Client: How does a binder cover a site where hydroxyls, backbone groups and carboxylates lie beside aromatic and aliphatic side chains? My target is a macrolide-specific ABC transporter ATPase from Candidatus Moranbacteria, possibly a single domain of it.

Target sequence: MNHEKPIISLQNIKKSYLIGDTSYEALKGVSFDVFEGDFISIMGPSGSGKSTLMNIIGTLDVATKGKYFFNDLNITHYTEDELAQVRNEKIGFVFQSFNLIPRVSVYNNIERPMIYSNKITRSERRERVVSALKAVHLENKIDNMPNQLSGGQVQRVAIARSLVMNPEIILADEPTGNLDSKTSHDVMQFFQSLNQQGKTIILITHESDIAAYAKKSIILKDGFIVEEKSNSNNLG

Starting minibinder, 76 residues: MDDLFKELMELLKGYSPDQVFRILSIVQRMEGTPEYEEFLKEVIRLARQSRSFSQIIMDIHDFILYLRRRRRRDDQ

Folding the sequences together gives this model.
Amino acid sequence: MNHEKPIISLQNIKKSYLIGDTSYEALKGVSFDVFEGDFISIMGPSGSGKSTLMNIIGTLDVATKGKYFFNDLNITHYTEDELAQVRNEKIGFVFQSFNLIPRVSVYNNIERPMIYSNKITRSERRERVVSALKAVHLENKIDNMPNQLSGGQVQRVAIARSLVMNPEIILADEPTGNLDSKTSHDVMQFFQSLNQQGKTIILITHESDIAAYAKKSIILKDGFIVEEKSNSNNLG
Amino acid sequence: MDDLFKELMELLKGYSPDQVFRILSIVQRMEGTPEYEEFLKEVIRLARQSRSFSQIIMDIHDFILYLRRRRRRDDQ
């Protein structure tokens, strides 16, 4: 793996909100890089700024100051429409459960990001759905409805959906927050497997045992990165 | 309406300060528009249904786009 050219580079990212006369500084200068094949967790207590950082990385918010480079492109000042295109094409999102549409099939849930793209034909959509389901070992559920799946299977379908646009990064926001401990470990093992296949993953969690599945942790406090640590694991 | 805003603030008590400020910054930009009440009802609906902050923000962006497209049609 080559770490000379990051997929994402955040340079002195600051974010402030002004509500009436009240000012709140959510991020006070955050810098780090993400490289292809990384698996990074972002942690911190309530009010640390991790949600704000997640939204900026995910192009759901813009920094007040600093620079955001995505694949050497300076996207700091992209319009809302340009940011939406980056989200659809380059970033695969995985959220907590309840993000599948319950009244449509697994197939239709997974294909949705491709419907918004002019670049993917109808016949290609089916191929990509089948491939994404194979990656999460659920190809036999393609015609099922979400209410026929376990919570862990629902989340694996959400992971498959995040893969169909062949994104540059997978951005996972508390992906096990609604799952029991055993199911959470199973889901996180799938994220590790995806990373071992070369996928780049950024994980946001408040749970240290979930964060430990990542290769590296970034700890936020009061709008600053206060620690970066490597996580040991035996998966080698 | 004051009752809707109070309801939103009650729902946001479980959120971190930066999450609250993010949502309020969006609400503030919609203040004074004809769509404000409808928008506030939608934010409340989303806050009740979702546990993920980033999903709420993504859905809010989608709703704002919907309101903009509808206004353009109505102005023709």
């Amino acid at each position: 793996m080559n770490h000379e050219k990051p997929i994402i580079s955040l340079q002195n990212i600051k974010k402030s909100y002004l509500i009436g006369d009240t000012s709140y500084e959510a991020l006070k200068g955050v810098s780090f890089d993400v490289f292809e094949g990384d698996f990074i967790s972002i942690m911190g207590p309530s009010g640390s700024g991790k949600s704000t950082l997640m939204n900026i990385i995910g192009t759901l918010d813009v920094a007040t100051k600093g620079k955001y480079f995505f694949n050497d492109l300076n996207i700091t000042h992209y319009t809302e429409d340009e940011l939406a295109q980056v989200r659809n094409e380059k970033i695969g999102f995985v959220f907590q459960s309840f993000n599948l549409i319950p009244r449509v099939s697994v197939y239709n849930n997974i294909e949705r990001p491709m419907i918004y793209s002019n670049k993917i034909t109808r016949s290609e959509r089916r191929e990509r759905v089948v491939s994404a389901l194979k990656a999460v070992h659920l190809e036999n559920k393609i015609d099922n409805m979400p209410n026929q799946l376990s919570g862990g299977q629902v989340q694996r379908v959400a992971i498959a959906r995040s893969l169909v646009m062949n994104p540059e990064i997978i951005l996972a926001d508390e992906p096990t927050g609604n799952l029991d401990s055993k199911t959470s470990h199973d889901v996180m093992q799938f994220f590790q497997s995806l990373n071992q296949q070369g996928k780049t993953i950024i994980l946001i969690t408040h749970e240290s045992d979930i964060a430990a599945y990542a290769k590296k942790s970034i700890i936020l406090k009061d709008g600053f990165i206060v620690e970066e640590k490597s996580n040991s694991n035996n998966l080698g | 309406m004051d009752d809707l805003f109070k309801e939103l603030m009650e729902l946001l008590k479980g959120y971190s300060p930066d999450q609250v400020f993010r949502i309020l910054s969006i609400v503030q930009r919609m203040e004074g528009t004809p769509e404000y009440e409808e928008f506030l009802k939608e934010v409340i609906r989303l806050a009740r249904q979702s546990r993920s902050f980033s999903q709420i923000i993504m859905d809010i962006h989608d709703f704002i786009l919907y309101l903009r497209r509808r206004r353009r049609r109505d102005d023709q």

Consultant: It has to cover greasy surfaces while giving buried polar groups partners to replace water. All structures and binding changes here are computed, with no measurement to confirm them. Each mutant is compared with the reference, the best design so far.

Client: What about R to L at position 51 with M to R at position 58?

Consultant: The pair ranks lower. Binder loop position 51 only grazes the target either way. In helix 4, R58 meets target L60, F93 and F95 as methionine does. Placing charge there may be costly, though neither mutation is tested alone.

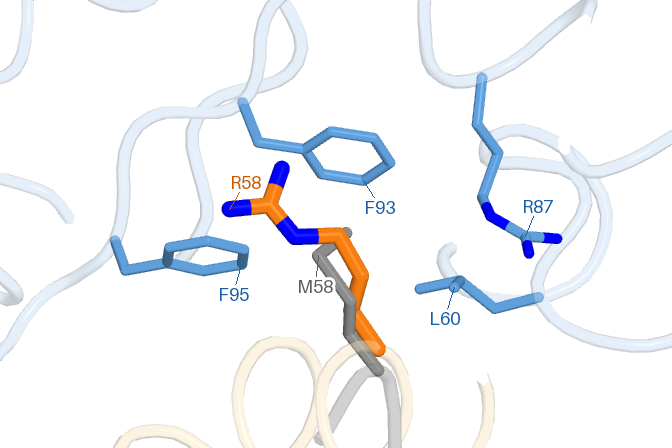
M to R at position 58, old side chain gray and new orange, with target L60, R87, F93 and F95 in blue. The close-ups each come from a single predicted structure, whose polar contacts are dashed; the text goes by what most predictions agree on, which may be fewer bonds.

Client: And F to L at position 53 with R to P at position 68?

Consultant: That ranks far worse, with no reliable placement of the binder. In the reference, F53 rests against target S51 and N55, and R68 pairs with target E80. Proline may disrupt helix 4, but either mutation could be responsible.

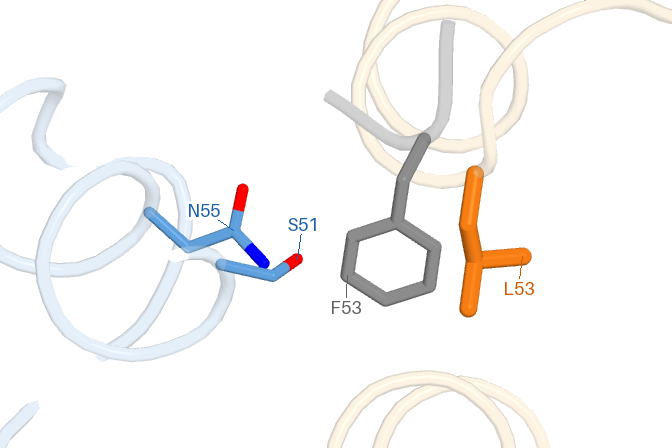
F to L at position 53, with target S51 and N55.

Client: R to L at position 51 with S to K at position 52?

Consultant: They are predicted to weaken binding greatly. Binder S52 touches target F95 and hydrogen-bonds to D173, whereas lysine lies against target Q96. L51 finds no lasting partner. The lost hydrogen bond plausibly contributes.

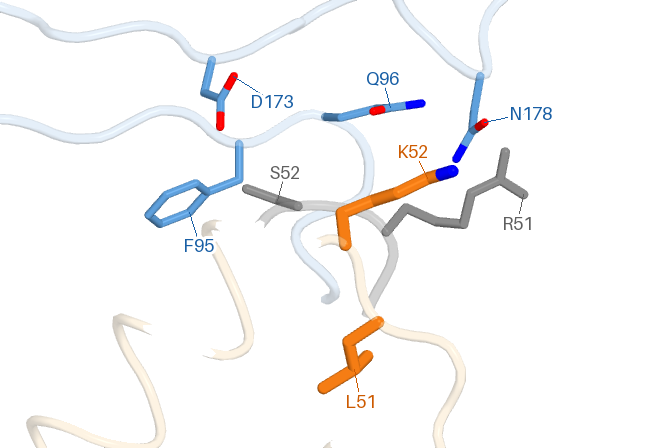
S to K at position 52 and R to L at position 51, with target F95, Q96, D173 and N178.

Client: How about P to K at position 17 with F to W at position 53?

Consultant: The combination is predicted to be neutral, so the reference stays. In helix 2, K17 keeps target Y24 but loses G47. Tryptophan covers target S51 and N55 as phenylalanine does, suggesting room for a larger ring.

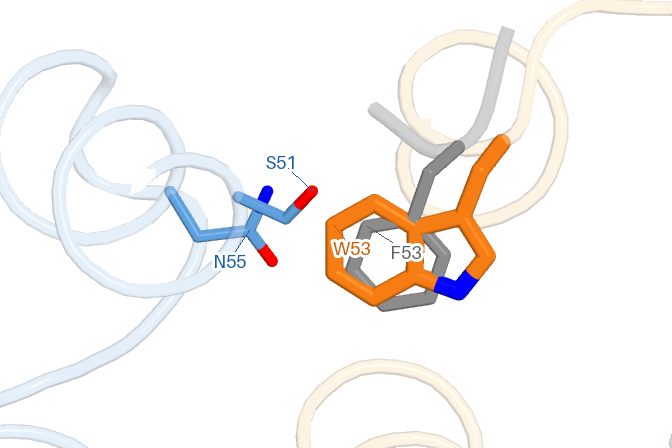
F to W at position 53, beside target S51 and N55.

Client: Q to Y at position 55?

Consultant: This mutant ranks lower. Both side chains reach from helix 4 to target F95 and N99, so the contacts leave the drop unexplained.

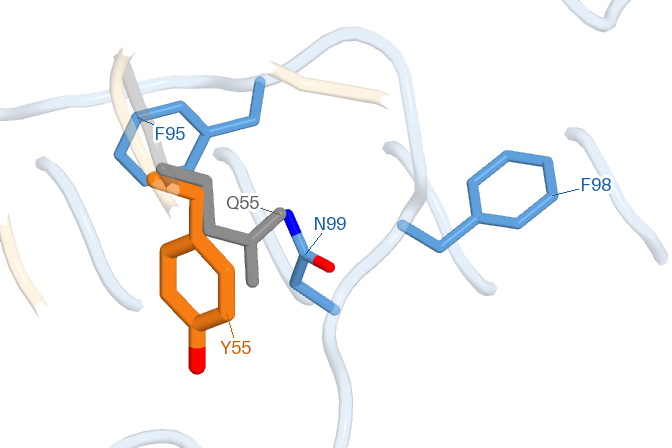
Q to Y at position 55, with target F95, F98 and N99.

Client: What does D to Y at position 18 do?

Consultant: It is predicted to be very harmful. D18, in helix 2, touches target Y24 and hydrogen-bonds to both the backbone and side chain of target T52. Tyrosine instead bonds to target K15 and D61 in a shifted pose, and binder P17 and Q19 lose target Y24 and S51.

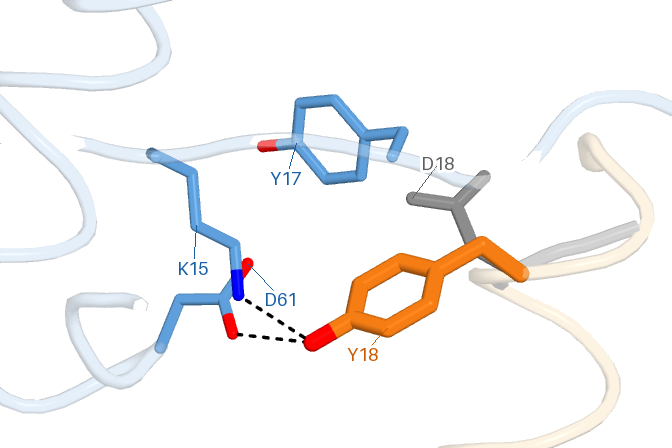
D to Y at position 18, old binder overlaid on the new pose, with target K15, Y17 and D61.

Client: And D to R at position 18?

Consultant: That also ranks far worse. Arginine lies against target Y17 without the T52 bonds, and the binder shifts. A new salt bridge from binder R22 to target E80 apparently cannot compensate.

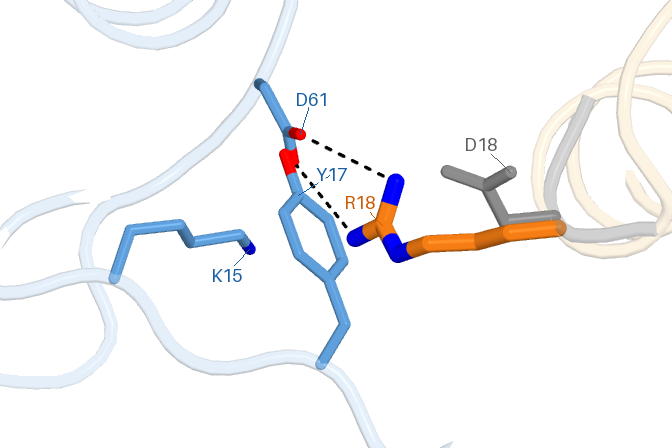
D to R at position 18, old binder overlaid on the new pose, with target K15, Y17 and D61.

Client: R to F at position 22?

Consultant: It is predicted to weaken binding. This helix 2 position still touches target Y17 and D61, but loses its salt bridge to D61 and hydrogen bond to the target's L60 backbone. Packing alone seems a poor substitute.

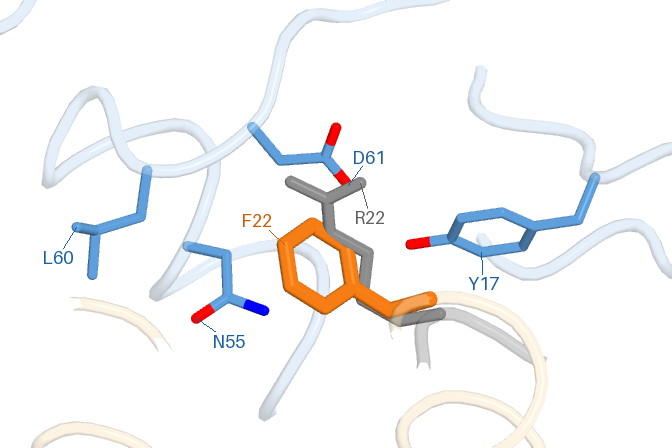
R to F at position 22, with target Y17, N55, L60 and D61.

Client: What about Q to N at position 28 with R to Q at position 68?

Consultant: Together they rank worse. Binder Q28 hydrogen-bonds to the backbone of target L18 and G20, while the shorter asparagine merely brushes I19. Uncharged Q68 gives up the salt bridge to target E80. Either loss could matter.

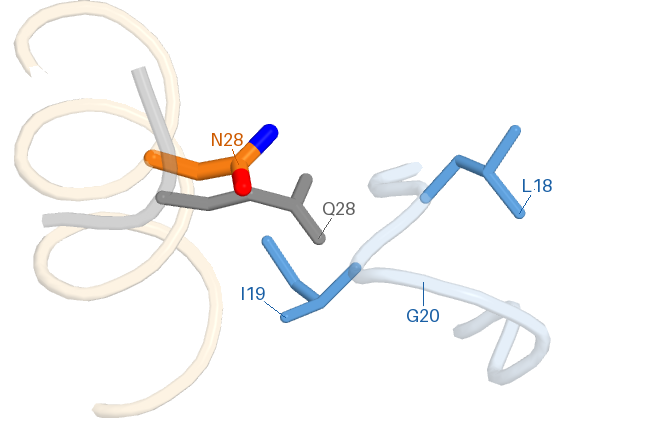
Q to N at position 28, with target L18, I19 and G20.

Client: D to R at position 18 with S to Y at position 52?

Consultant: The prediction is strongly deleterious. Binder Y52 spreads over target F95, Q96 and S97, but the mutated positions lose their hydrogen bonds to target T52 and D173, and the pose moves. R18 alone already ranks far lower, so tyrosine's share is unclear.

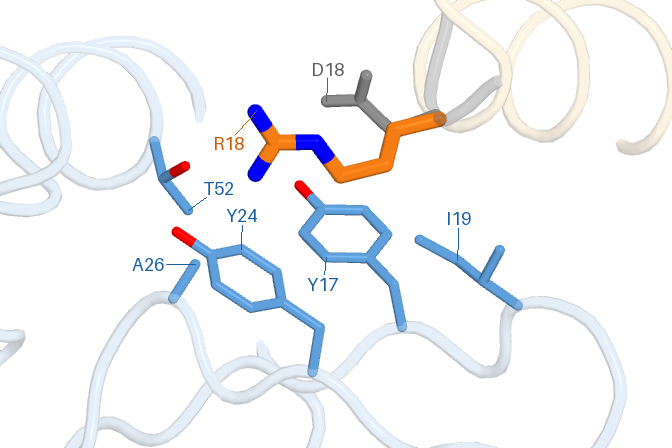
D to R at position 18, old binder overlaid on the new pose, with target Y17, Y24 and T52.

Client: And D to V at position 18?

Consultant: Valine ranks far lower, and no dependable complex emerges. It is compact but cannot hydrogen-bond through its side chain to target T52, which suggests that this position needs aspartate's chemistry as well as its size.

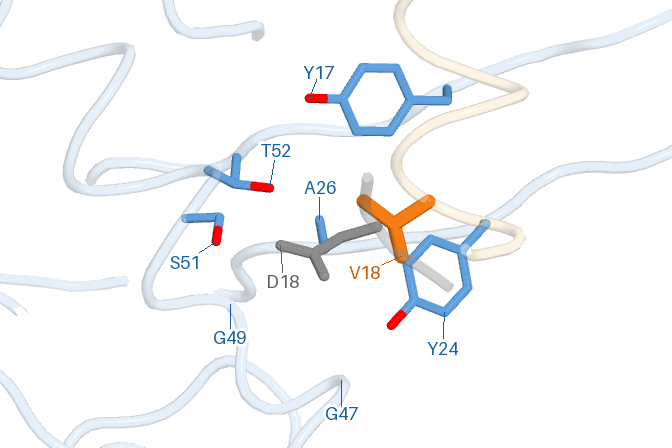
D to V at position 18, with target Y24, G49, S51 and T52.

Client: S to M at position 54?

Consultant: It is predicted to strengthen binding and becomes the reference. In helix 4, serine touches target M54 and F95 and hydrogen-bonds to N55 and D173. Methionine gives up those side-chain bonds, keeps the backbone bond to D173, and also reaches target L60, F93 and L171. Filling this hydrophobic patch probably outweighs the polar losses.

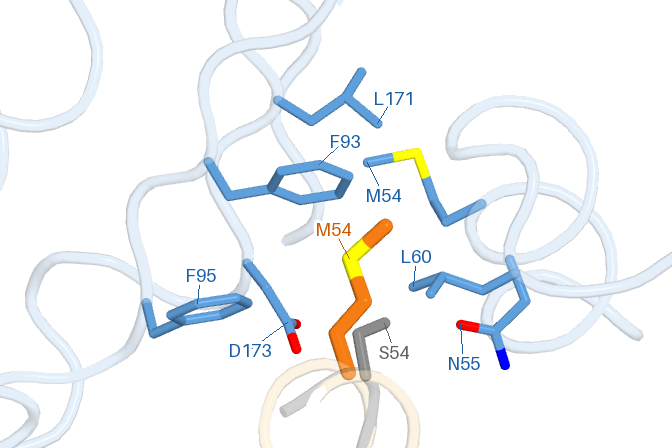
S to M at position 54, among target M54, L60, F93, F95, L171 and D173.

Client: How does P to G at position 17 fare?

Consultant: It is predicted to be harmless, but is not kept. Glycine largely lets go of target Y24, and binder I57 loses target L60. A new backbone hydrogen bond from binder D18 to Y24 may offset this.

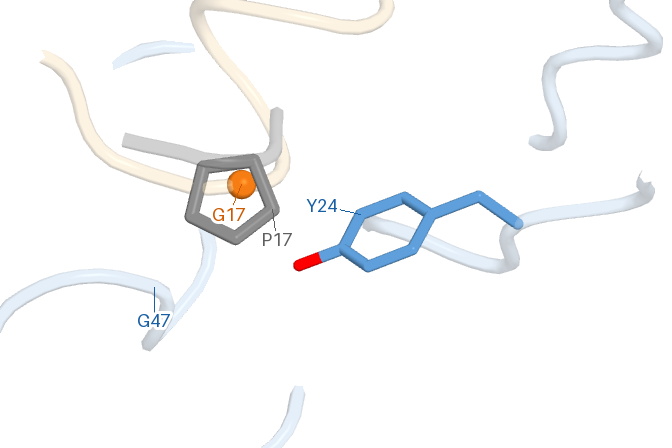
P to G at position 17, with target Y24 and G47.

Client: Q to H at position 19?

Consultant: Histidine ranks worse. It preserves the hydrogen bond from helix 2 to target S51, but neighbouring D18 loses its bond to the target's T52 backbone, so the cost may be indirect.

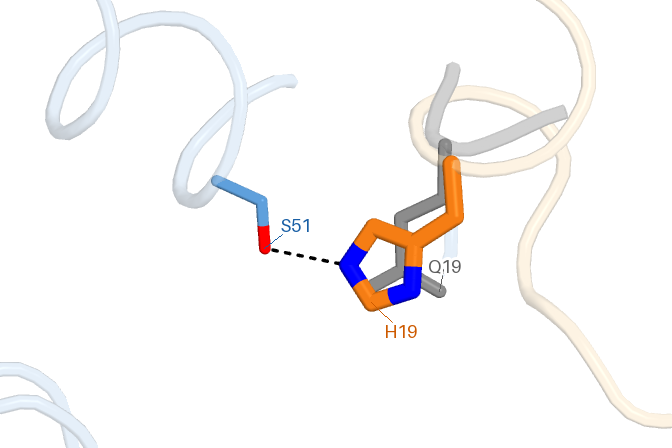
Q to H at position 19, beside target S51.

Client: R to K at position 69?

Consultant: The predicted effect is neutral, and the reference stands. Neither side chain at this helix 4 position holds a target contact, although binder Q55 picks up target N99.

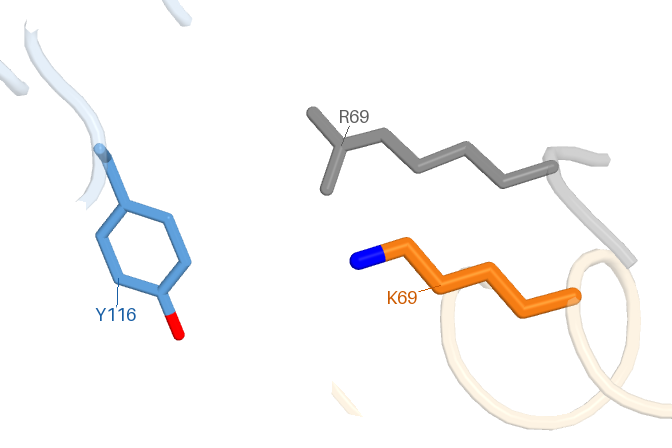
R to K at position 69, with target Y116.

Client: What about M to Y at position 58 with L to R at position 65?

Consultant: The pair is predicted to be beneficial, and both join M54 in the reference. Y58 meets the same target L60, F93 and F95, where a ring may fit more snugly. Further along helix 4, leucine skims target D81 and A84, and arginine skims E80, A84, R87 and N88. Binder R29 loses its salt bridge to target E80. Neither mutation can be credited alone.

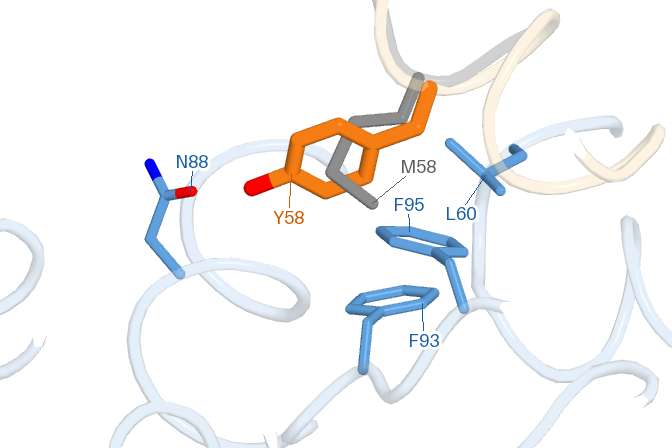
M to Y at position 58, with target L60, N88, F93 and F95.

Client: Q to E at position 19 with F to G at position 21?

Consultant: The mutant ranks about level and is not adopted. E19 retains the hydrogen bond to target S51, while glycine sheds most of phenylalanine's contact with target Y17, I19, T22 and Y24. New packing, including binder D18 against target Y17 and A26, may compensate, or glutamate may mask a loss.

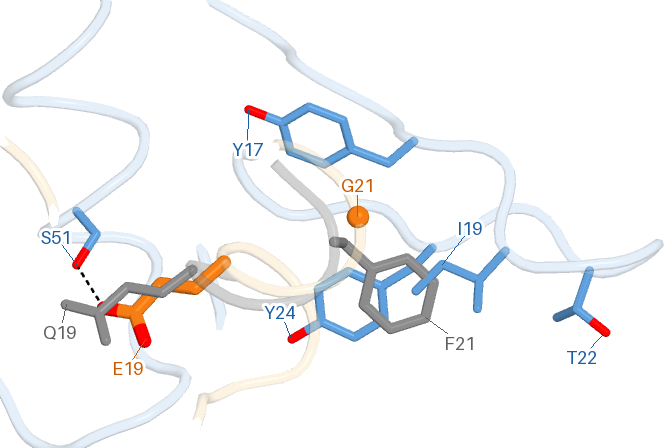
F to G at position 21 and Q to E at position 19, with target Y17, I19, T22, Y24 and S51.

Client: And Q to I at position 55 with H to D at position 61?

Consultant: These are predicted to be very harmful. I55 keeps target F95 but loses glutamine's bond to the S97 backbone. In helix 4, aspartate trades histidine's hydrogen bonds to target E80 and the L60 backbone for a salt bridge with R87. Either set of lost bonds could explain the drop.

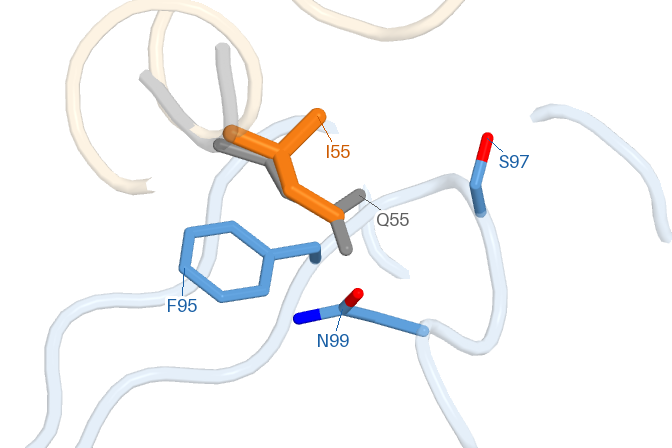
Q to I at position 55, with target F95, S97 and N99.

Client: Which design ranks highest overall?

Consultant: The one carrying S to M at position 54, M to Y at position 58 and L to R at position 65. It ranks better than the start, with a confidently predicted interface.

Final sequence: MDDLFKELMELLKGYSPDQVFRILSIVQRMEGTPEYEEFLKEVIRLARQSRSFMQIIYDIHDFIRYLRRRRRRDDQ

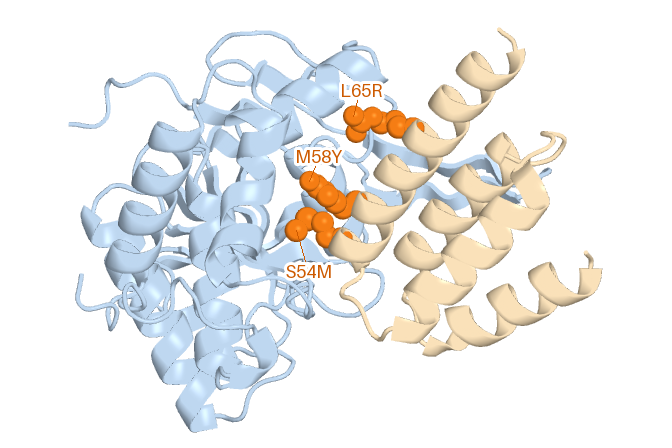
The final complex, target pale blue and binder pale orange, with side chains that differ from the start as orange spheres.

Client: So what does this target want from a binder?

Consultant: The predictions favor polar anchors beside a well-filled hydrophobic patch. On helix 2, that means aspartate at 18 for target T52, arginine at 22 for target D61, and glutamine or perhaps glutamate at 19 for target S51. On helix 4, it means methionine at 54 and possibly tyrosine at 58 against target L60, F93 and F95, with glutamine retained at 55. Paired mutations suggest keeping binder Q28, S52, H61, R68 and an aromatic residue at 53, while positions 17 and 69 look tolerant. Above all, the predictions argue against replacing D18, and less certainly against charge in the hydrophobic patch or proline within helix 4.